# Substitutions in a minibinder against a non-specific lipid-transfer protein

The target is a non-specific lipid-transfer protein from the IRL clade.

Target sequence: MKTVAASLMLLLLLVSSSDYEAMLDCKAVTAYLTPCLTYLTGMVETPRAFCCKGARNIVFDASKSMENKKMACNCIKTLAYIVKPRPENAIDLSNKCRIHFPFKISPNIDCSR

Starting binder sequence: MEDEELSPEYYAEIIDAFASMVSEGEASDELIEAMEKALKGIAEYLKENGKPELAEKVYKFYEFLKELSQ

Predicted starting complex, target first:
Amino acid sequence: MKTVAASLMLLLLLVSSSDYEAMLDCKAVTAYLTPCLTYLTGMVETPRAFCCKGARNIVFDASKSMENKKMACNCIKTLAYIVKPRPENAIDLSNKCRIHFPFKISPNIDCSR
Amino acid sequence: MEDEELSPEYYAEIIDAFASMVSEGEASDELIEAMEKALKGIAEYLKENGKPELAEKVYKFYEFLKELSQ
């Protein structure tokens, strides 16, 4: 019973509970936000398409569980401490990407909620 | 005369290319290390050529990649 179709179905089933939780870690969050760095730091005035795609991926994964949401929040807090983004660019990311990005990309974000 | 090598847009393009490779899972650990070294060298160049604020922005990307590679 070891076929490509069976393997794909097993992978799909695993994504619904454990793969989602395993896939959203700080390495994944960091990789998703990497294309946003030039915008967040003010090197450019508009986020690139890959930035907006990464932000959508974070929103999608964070919406799957409170655990993912808190994971994403804590990762973003750490990254914001390193990057020190311009506050207006961090806030305006949602507008520029036409998404509802629920995280303030700031070292002061409150992840208890 | 334009200082394209000292402009934020020039380095934003380089950083965006690196970022695209990282976000797509195309960058091996070996390539990420090379990116880190390049970013550090670029930051030092910019600092020595009168662009310390831009150098600092580039250095933040270096620190970001270091955090990613642990």
């Amino acid at each position: 019973m070891k076929t490509v179709a069976a393997s794909l179905m097993l992978l799909l089933l695993l994504v619904s509970s454990s793969d989602y939780e395993a896939m959203l870690d700080c390495k994944a969050v960091t990789a998703y936000l990497t294309p946003c760095l030039t915008y967040l730091t003010g090197m450019v005035e508009t986020p690139r398409a890959f930035c907006c795609k990464g932000a959508r991926n974070i929103v999608f994964d964070a919406s799957k569980s409170m655990e993912n949401k808190k994971m994403a929040c804590n990762c973003i807090k750490t990254l914001a401490y390193i990057v020190k983004p311009r506050p207006e660019n961090a806030i305006d990311l949602s507008n520029k990407c036409r998404i509802h990005f629920p995280f303030k990309i700031s070292p002061n974000i409150d992840c208890s909620r | 005369m334009e200082d394209e090598e000292l402009s934020p847009e020039y380095y934003a393009e380089i950083i965006d290319a690196f970022a695209s490779m990282v976000s797509e899972g195309e960058a091996s650990d070996e390539l990420i290390e090379a990116m880190e070294k390049a970013l550090k060298g670029i930051a030092e160049y910019l600092k020595e050529n009168g662009k310390p604020e831009l150098a600092e922005k580039v250095y933040k990307f270096y620190e970001f990649l270091k955090e990613l590679s642990q």

All structures and binding outcomes here are computational predictions, and none has been measured.

1. The first design puts glutamate in place of the binder's Ser20 and arginine in place of Lys60. Predicted affinity increases greatly, and this becomes the parent, the design on which further substitutions are made. Glu20 lies against target Phe50, as the serine does. Arg60 keeps the hydrogen bond to the backbone of target Val83 and also reaches Lys84, despite their like charges. The larger side chains may cover more of the target, but their contributions cannot be separated.

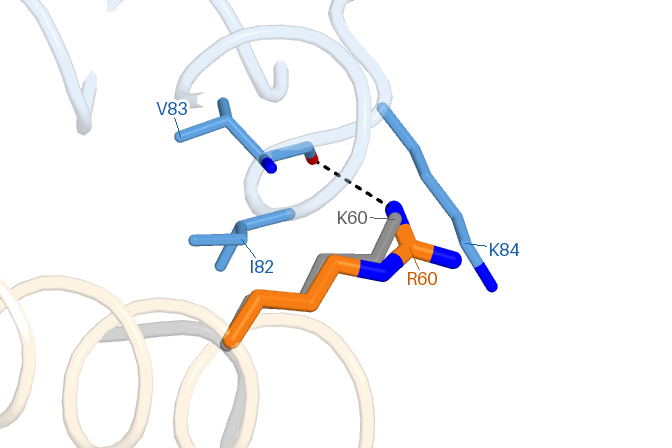
Arginine (orange) in place of Lys60 (gray), beside target Ile82, Val83 and Lys84 (blue). Dashes in these pictures mark polar contacts in a single prediction; the description keeps to bonds found in a majority of the models.

2. With arginine in place of Glu20, histidine in place of Glu24 and aspartate in place of Glu63, the design scores far below the parent and is dropped. No reliable bound arrangement emerges. In the parent, Glu20 and Glu24 both touch target Phe50, and Glu24 forms a salt bridge with target Lys53, while Glu63 is peripheral. Removing two acids and adding a positive charge near that lysine is a plausible cause.

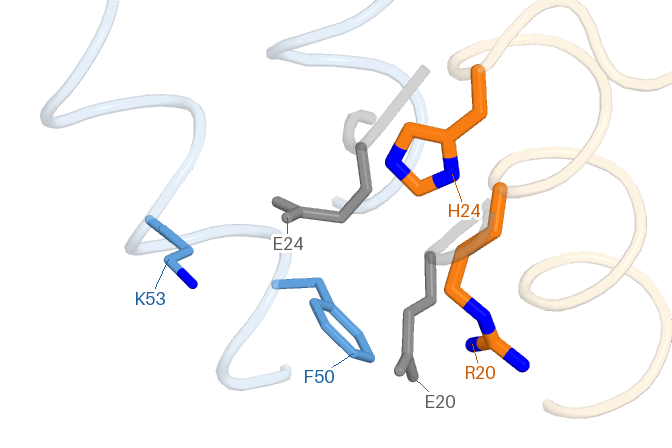
Arginine in place of Glu20 and histidine in place of Glu24, with target Phe50 and Lys53.

3. Isoleucine in place of Pro8, together with tryptophan in place of Ser23, is predicted to be harmful, so the parent stays. Position 8 touches target Met43 either way. The tryptophan extends the serine's contact with target Pro35 to Tyr32, Phe50, Lys53 and Gly54, but binder Glu24 loses its salt bridge, and binder Ala12 and Leu54 leave target Thr38 and Met43, respectively. The bulky ring may gain its contacts by unsettling the rest of the interface.

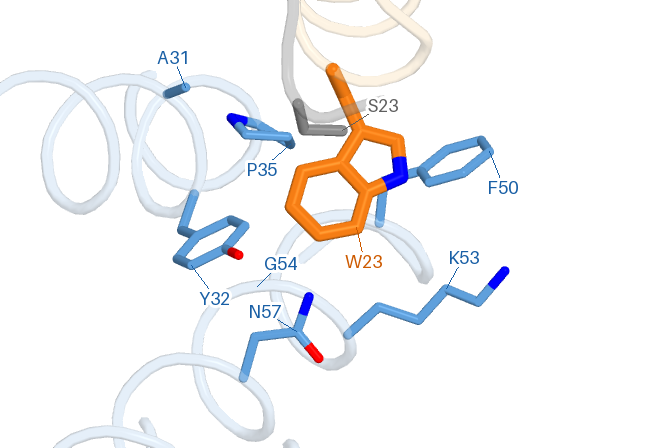
Tryptophan in place of Ser23, among target Tyr32, Pro35, Phe50, Lys53 and Gly54.

4. Here arginine stands in place of Leu54 and methionine in place of Phe61. The modelled interface deteriorates, and neither is kept. Leu54 rests against target Met43, which the arginine only grazes, while Met61 meets the same target residues as the phenylalanine: Leu37, Thr38, Thr41 and Met43. A charged side chain may suit this largely nonpolar patch poorly, though the flexible methionine could also be responsible.

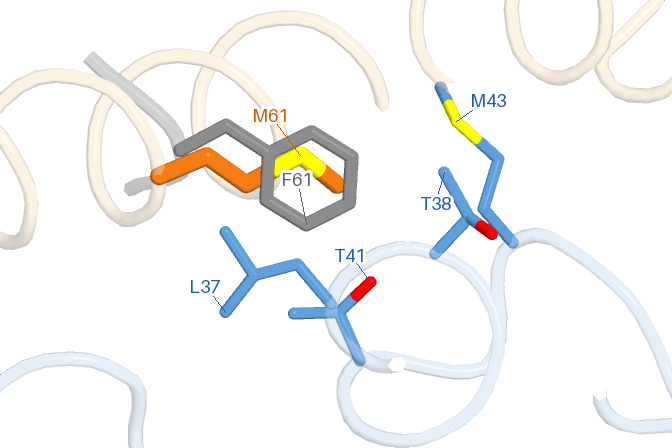
Methionine in place of Phe61 near target Leu37, Thr38, Thr41 and Met43, with the parent overlaid on the new pose.

5. This design has aspartate in place of Glu13, serine in place of Ala19 and asparagine in place of Leu68. Predicted affinity decreases sharply, and the parent is retained. The binder can no longer be placed with confidence. In the parent, Ala19 sits on target Thr34 and Pro35, Leu68 covers target Thr30 and Ala31, and Glu13 hardly reaches target Arg48. Making both nonpolar contacts polar probably costs more than shortening the acid.

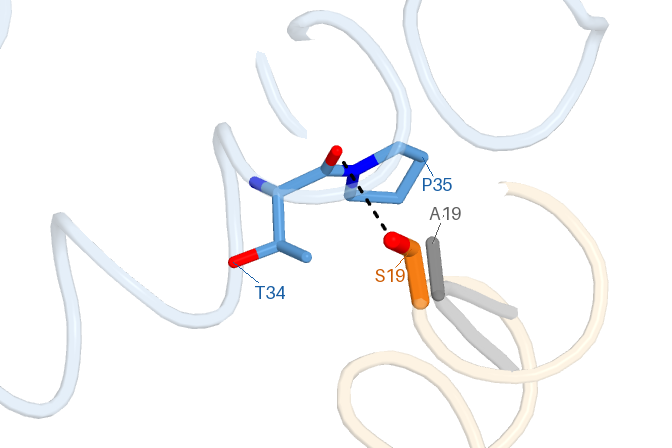
Serine in place of Ala19, beside target Thr34 and Pro35.

6. Tryptophan in place of Asp16, valine in place of Ala19 and methionine in place of Phe64 give a design that scores far below the parent. It has no dependable pose and is set aside. The parent's Asp16 makes a hydrogen bond to target Thr38 and a salt bridge to Arg48, and its Phe64 spans target Thr30, Leu33, Thr34, Leu37, Leu79 and Val83. Losing the acid, losing the ring or crowding position 19 could each explain the result.

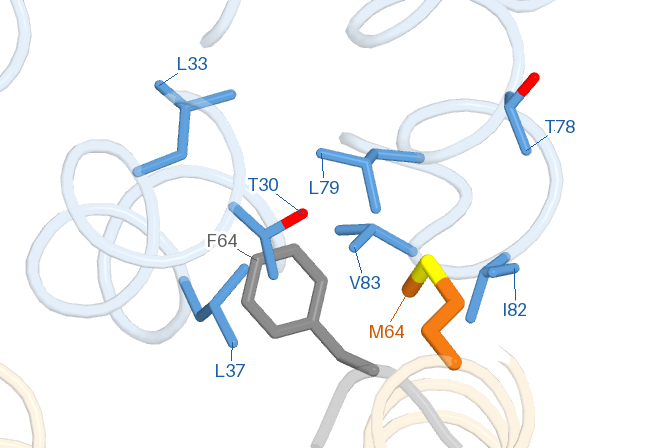
Methionine in place of Phe64, overlaid on the parent's pose, among target Thr30, Leu33, Leu37, Leu79 and Val83.

7. With threonine in place of Pro8 and isoleucine in place of both Val22 and Phe61, the modelled interface improves, and all three are carried forward. Thr8 still touches target Met43, and Ile22 brings an extra carbon to the valine's partners, target Ala31 and Thr34. Ile61 keeps only target Leu37 among the phenylalanine's neighbours. A more compact residue there might let the helices settle better, but the contacts alone do not explain the gain.

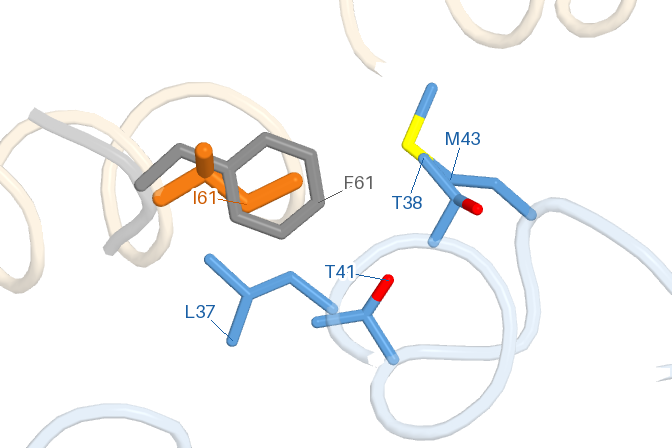
Isoleucine in place of Phe61, with target Leu37, Thr38, Thr41 and Met43.

8. Isoleucine in place of Lys57 and alanine in place of Tyr62 are predicted to be helpful together, giving a new parent. Ile57 lies on target Thr41 and Met43, as the lysine does, and an uncharged aliphatic side chain plausibly suits them better. Position 62 has no consistent target contact in either form, though it could act indirectly. Elsewhere, binder Asp29 gains a salt bridge to target Lys27, while binder Arg60 loses a hydrogen bond to the backbone of target Lys84 and comes near its positive charge.

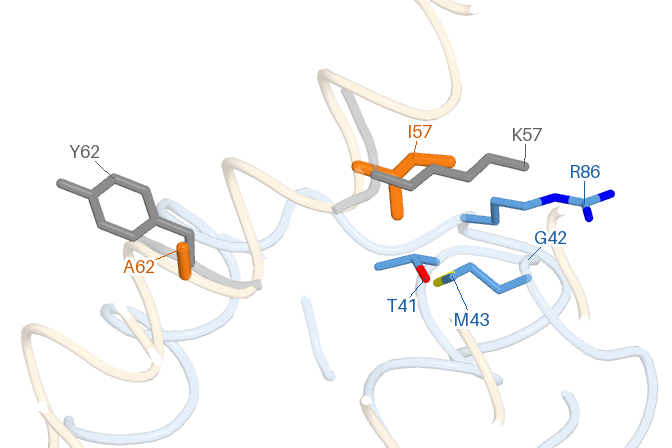
Isoleucine in place of Lys57 and alanine in place of Tyr62, with target Thr41, Gly42, Met43 and Arg86.

9. Glycine in place of Ala19 and aspartate in place of Glu56 leave predicted affinity about the same, and the parent stands. Without its methyl group, position 19 only brushes target Thr34 and Pro35, while position 56 makes no lasting contact before or after. Binder Arg60 gains a hydrogen bond to the backbone of target Val83. The alanine's packing appears dispensable, or its loss is offset.

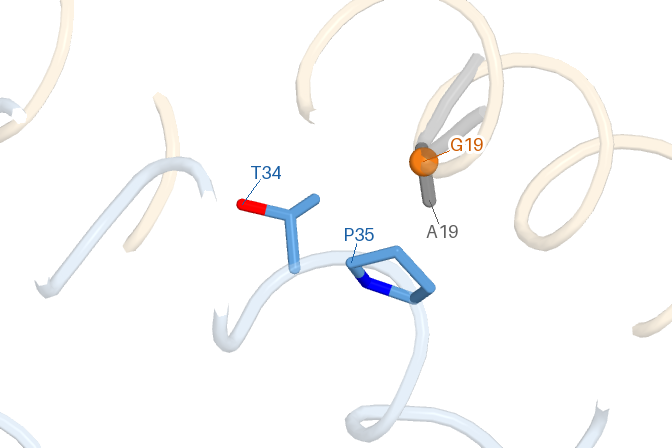
Glycine in place of Ala19, next to target Thr34 and Pro35.

10. The next design carries proline in place of Ser23 and tyrosine in place of Ile61. The modelled interface deteriorates severely, and both are discarded. Pro23 still meets target Pro35, and Tyr61 keeps target Leu37 but loses Thr41, a small change for so large a drop. Proline may strain the binder's first helix, since it cannot donate a backbone hydrogen bond, and the tyrosine may be too bulky or polar for its site.

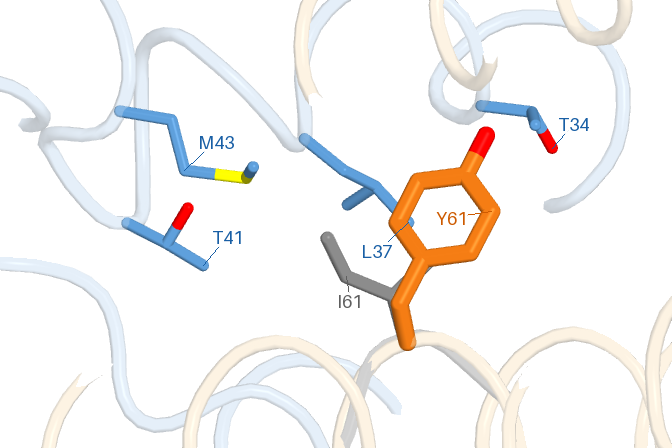
Tyrosine in place of Ile61, with target Thr34, Leu37, Thr41 and Met43.

11. Threonine in place of Glu2, valine in place of Glu9 and leucine in place of Glu67 are predicted to be harmless, but bring no gain and are not kept. Position 2 lies in a loop with no stable target contact. Val9 gives up a salt bridge to target Arg48, and Leu67 has less contact with target Ile82 than the glutamate does. Neither interaction seems essential, perhaps in the first case because binder Asp16 also pairs with that arginine.

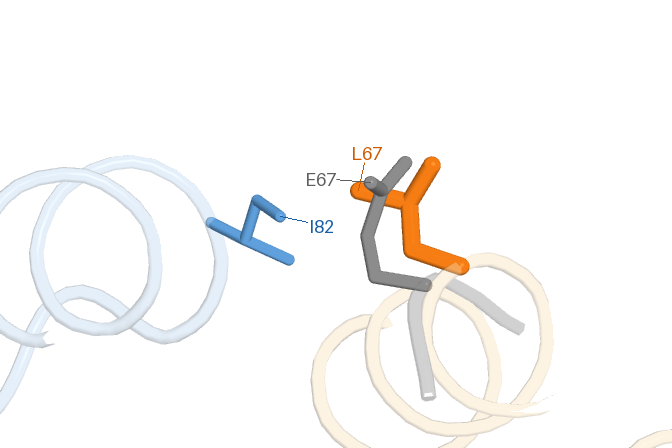
Leucine in place of Glu67, beside target Ile82.

12. With lysine in place of Ala19, glutamate in place of Ser23 and aspartate in place of Glu24, predicted affinity decreases steeply. The parent remains, and the new design's pose is too uncertain to interpret. Two small residues facing target Pro35 have become long and charged, which probably crowds a close approach between the helices. The shorter acid at position 24 may also struggle to reach target Lys53.

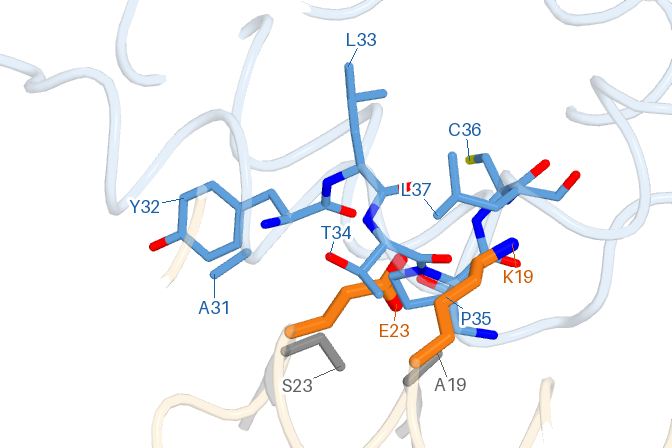
Glutamate in place of Ser23 and lysine in place of Ala19, overlaid on the parent's pose, near target Ala31 through Leu37 and Phe50.

13. A design with methionine in place of Ile22 and tyrosine in place of Asp29 scores below the parent and is not pursued. Met22 keeps target Thr34 but loses Ala31, and Tyr29 only skims target Lys27, with no charge for a salt bridge. Binder Ser23 shifts from target Pro35 to Phe50, and binder Glu24 loses its bridge to target Lys53. A new backbone hydrogen bond between binder Gln70 and target Lys27 apparently fails to compensate.

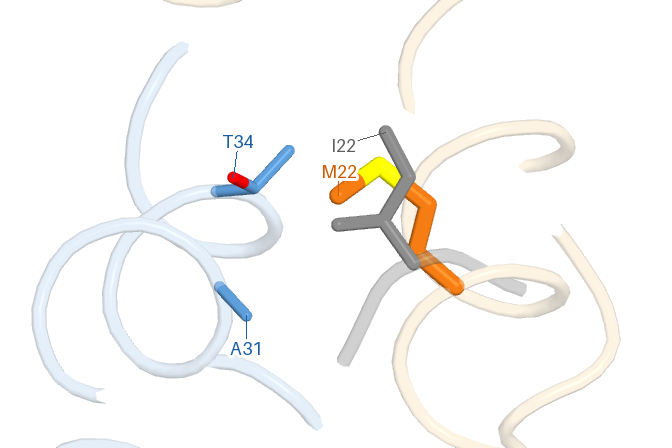
Methionine in place of Ile22, with target Ala31 and Thr34.

14. Glycine appears again in place of Ala19, now with lysine in place of Glu63. The design scores about level with the parent, which stays. Gly19 again has little contact with target Thr34 and Pro35, and position 63 scarcely reaches target Ile82 whatever its charge. Two similar results with different companion substitutions suggest that position 19 tolerates losing its side chain.

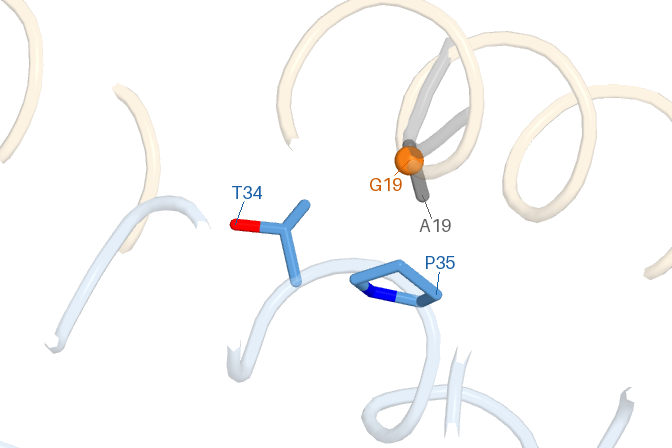
Glycine in place of Ala19, opposite target Thr34 and Pro35.

15. Serine in place of Thr8, glutamate in place of Ser23 and glutamine in place of Leu68 are together predicted to be very harmful, and none is retained. Ser8 loses target Met43, and Glu23 leaves target Pro35 for Lys53. Gln68 touches target Cys26 and Lys27, but lacks the leucine's contacts with Thr30 and Ala31 and its backbone hydrogen bond to Lys27. Binder Ile22 and Ile61 also lose contacts, so although binder Leu54 picks up target Met43, packing seems to loosen across the site.

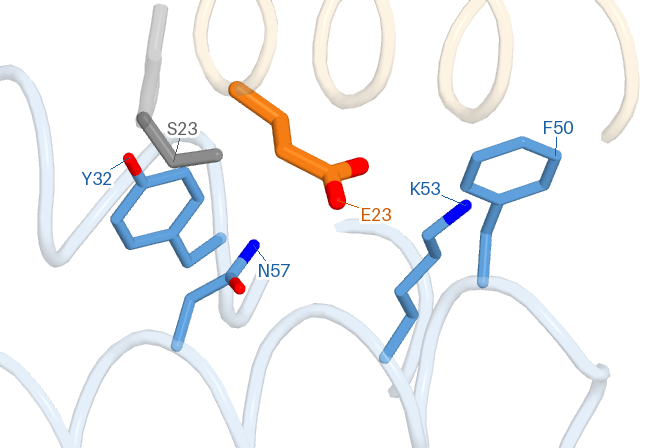
Glutamate in place of Ser23 near target Tyr32, Phe50, Lys53 and Asn57, with the parent overlaid on the new pose.

16. With tyrosine in place of Thr8 and methionine in place of Ile61, predicted affinity decreases, and the parent is kept. Tyr8 stays on target Met43, while Met61 adds target Thr38 and Met43 to the isoleucine's partners, Leu37 and Thr41. These wider contacts do not explain the loss. Both designs with Met61 fall behind their parents, possibly because a flexible chain is costlier to immobilize, but neither isolates it.

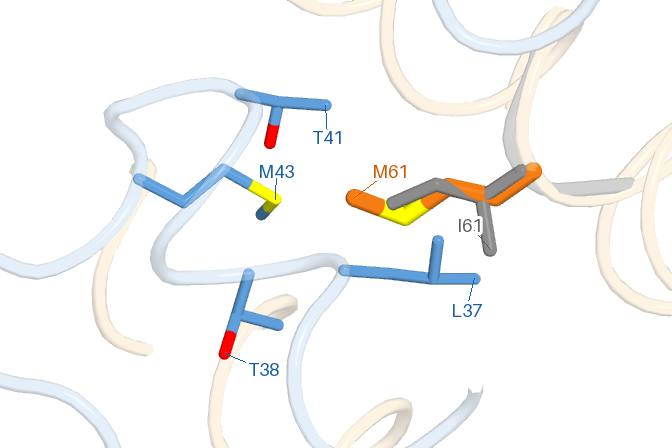
Methionine in place of Ile61, among target Leu37, Thr38, Thr41 and Met43.

17. This design puts asparagine in place of Asp16, phenylalanine in place of Leu54 and leucine in place of Arg60. It scores below the parent and is dropped. Asn16 preserves the hydrogen bond to target Thr38 and still touches Arg48, but cannot form the salt bridge. Phe54 loses a marginal contact with target Met43, and Leu60 remains against target Val83 and Lys84 without the like-charge pairing. The missing salt bridge is a likely cause, though the other substitutions may contribute.

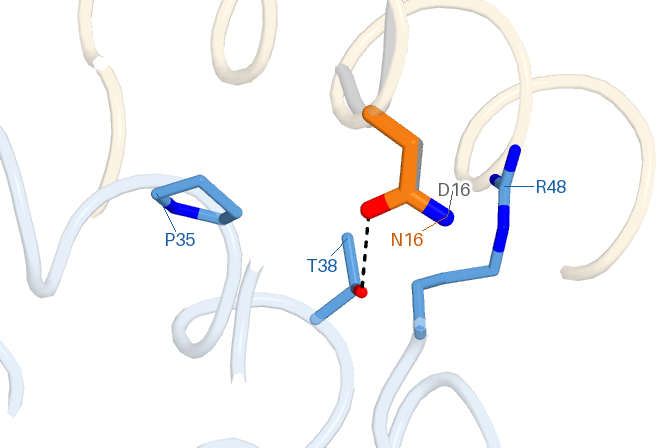
Asparagine in place of Asp16, with target Pro35, Thr38 and Arg48.

The best design overall is design 8, which scores far above the starting binder and has a confidently predicted interface. It carries Glu20 and Arg60 from design 1, Thr8, Ile22 and Ile61 from design 7, and its own Ile57 and Ala62.

Final binder sequence: MEDEELSTEYYAEIIDAFAEMISEGEASDELIEAMEKALKGIAEYLKENGKPELAEIVYRIAEFLKELSQ

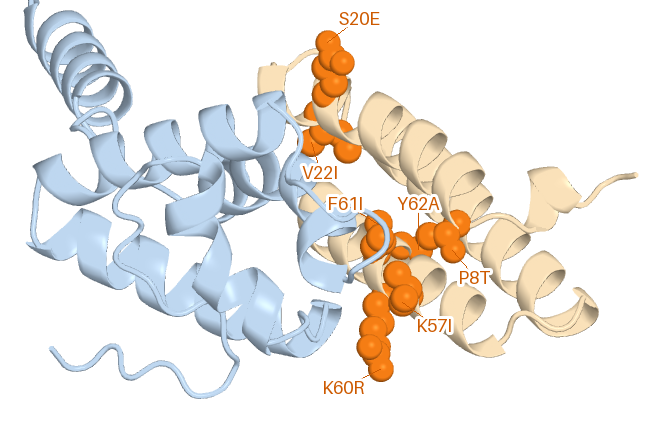
The whole final complex, with the target in pale blue, the binder in pale orange and the side chains that differ from the start as orange spheres.

The predictions favor a largely nonpolar binding face built from the binder's first and third helices. On the first, Ala12 and Ile15 cover target Thr38 and Met43, and Ile22 meets target Ala31 and Thr34. On the third, Ile57 and Ile61 lie along target Leu37, Thr41 and Met43, the Phe64 ring reaches from target Thr30 to Leu79 and Val83, and Leu68 covers target Thr30 and Ala31. Opposite target Pro35, small residues fare best: alanine or glycine at 19 and serine at 23.

Around this face, the predictions favor binder acids paired with the target's basic residues: Asp16 with Arg48, Glu24 with Lys53, and Asp29 with Lys27. They also favor the combination of Glu20 against target Phe50 and Arg60 against target Val83 and Lys84. Binder positions 2, 9, 56, 63 and 67 appear tolerant.

They disfavor designs with larger residues at 19 or 23, proline at 23, polar residues at 68, methionine or tyrosine at 61, or the loss of those three paired acids. Touching more target residues does not by itself raise predicted affinity. Because every design combines substitutions, each preference at a single position remains an inference.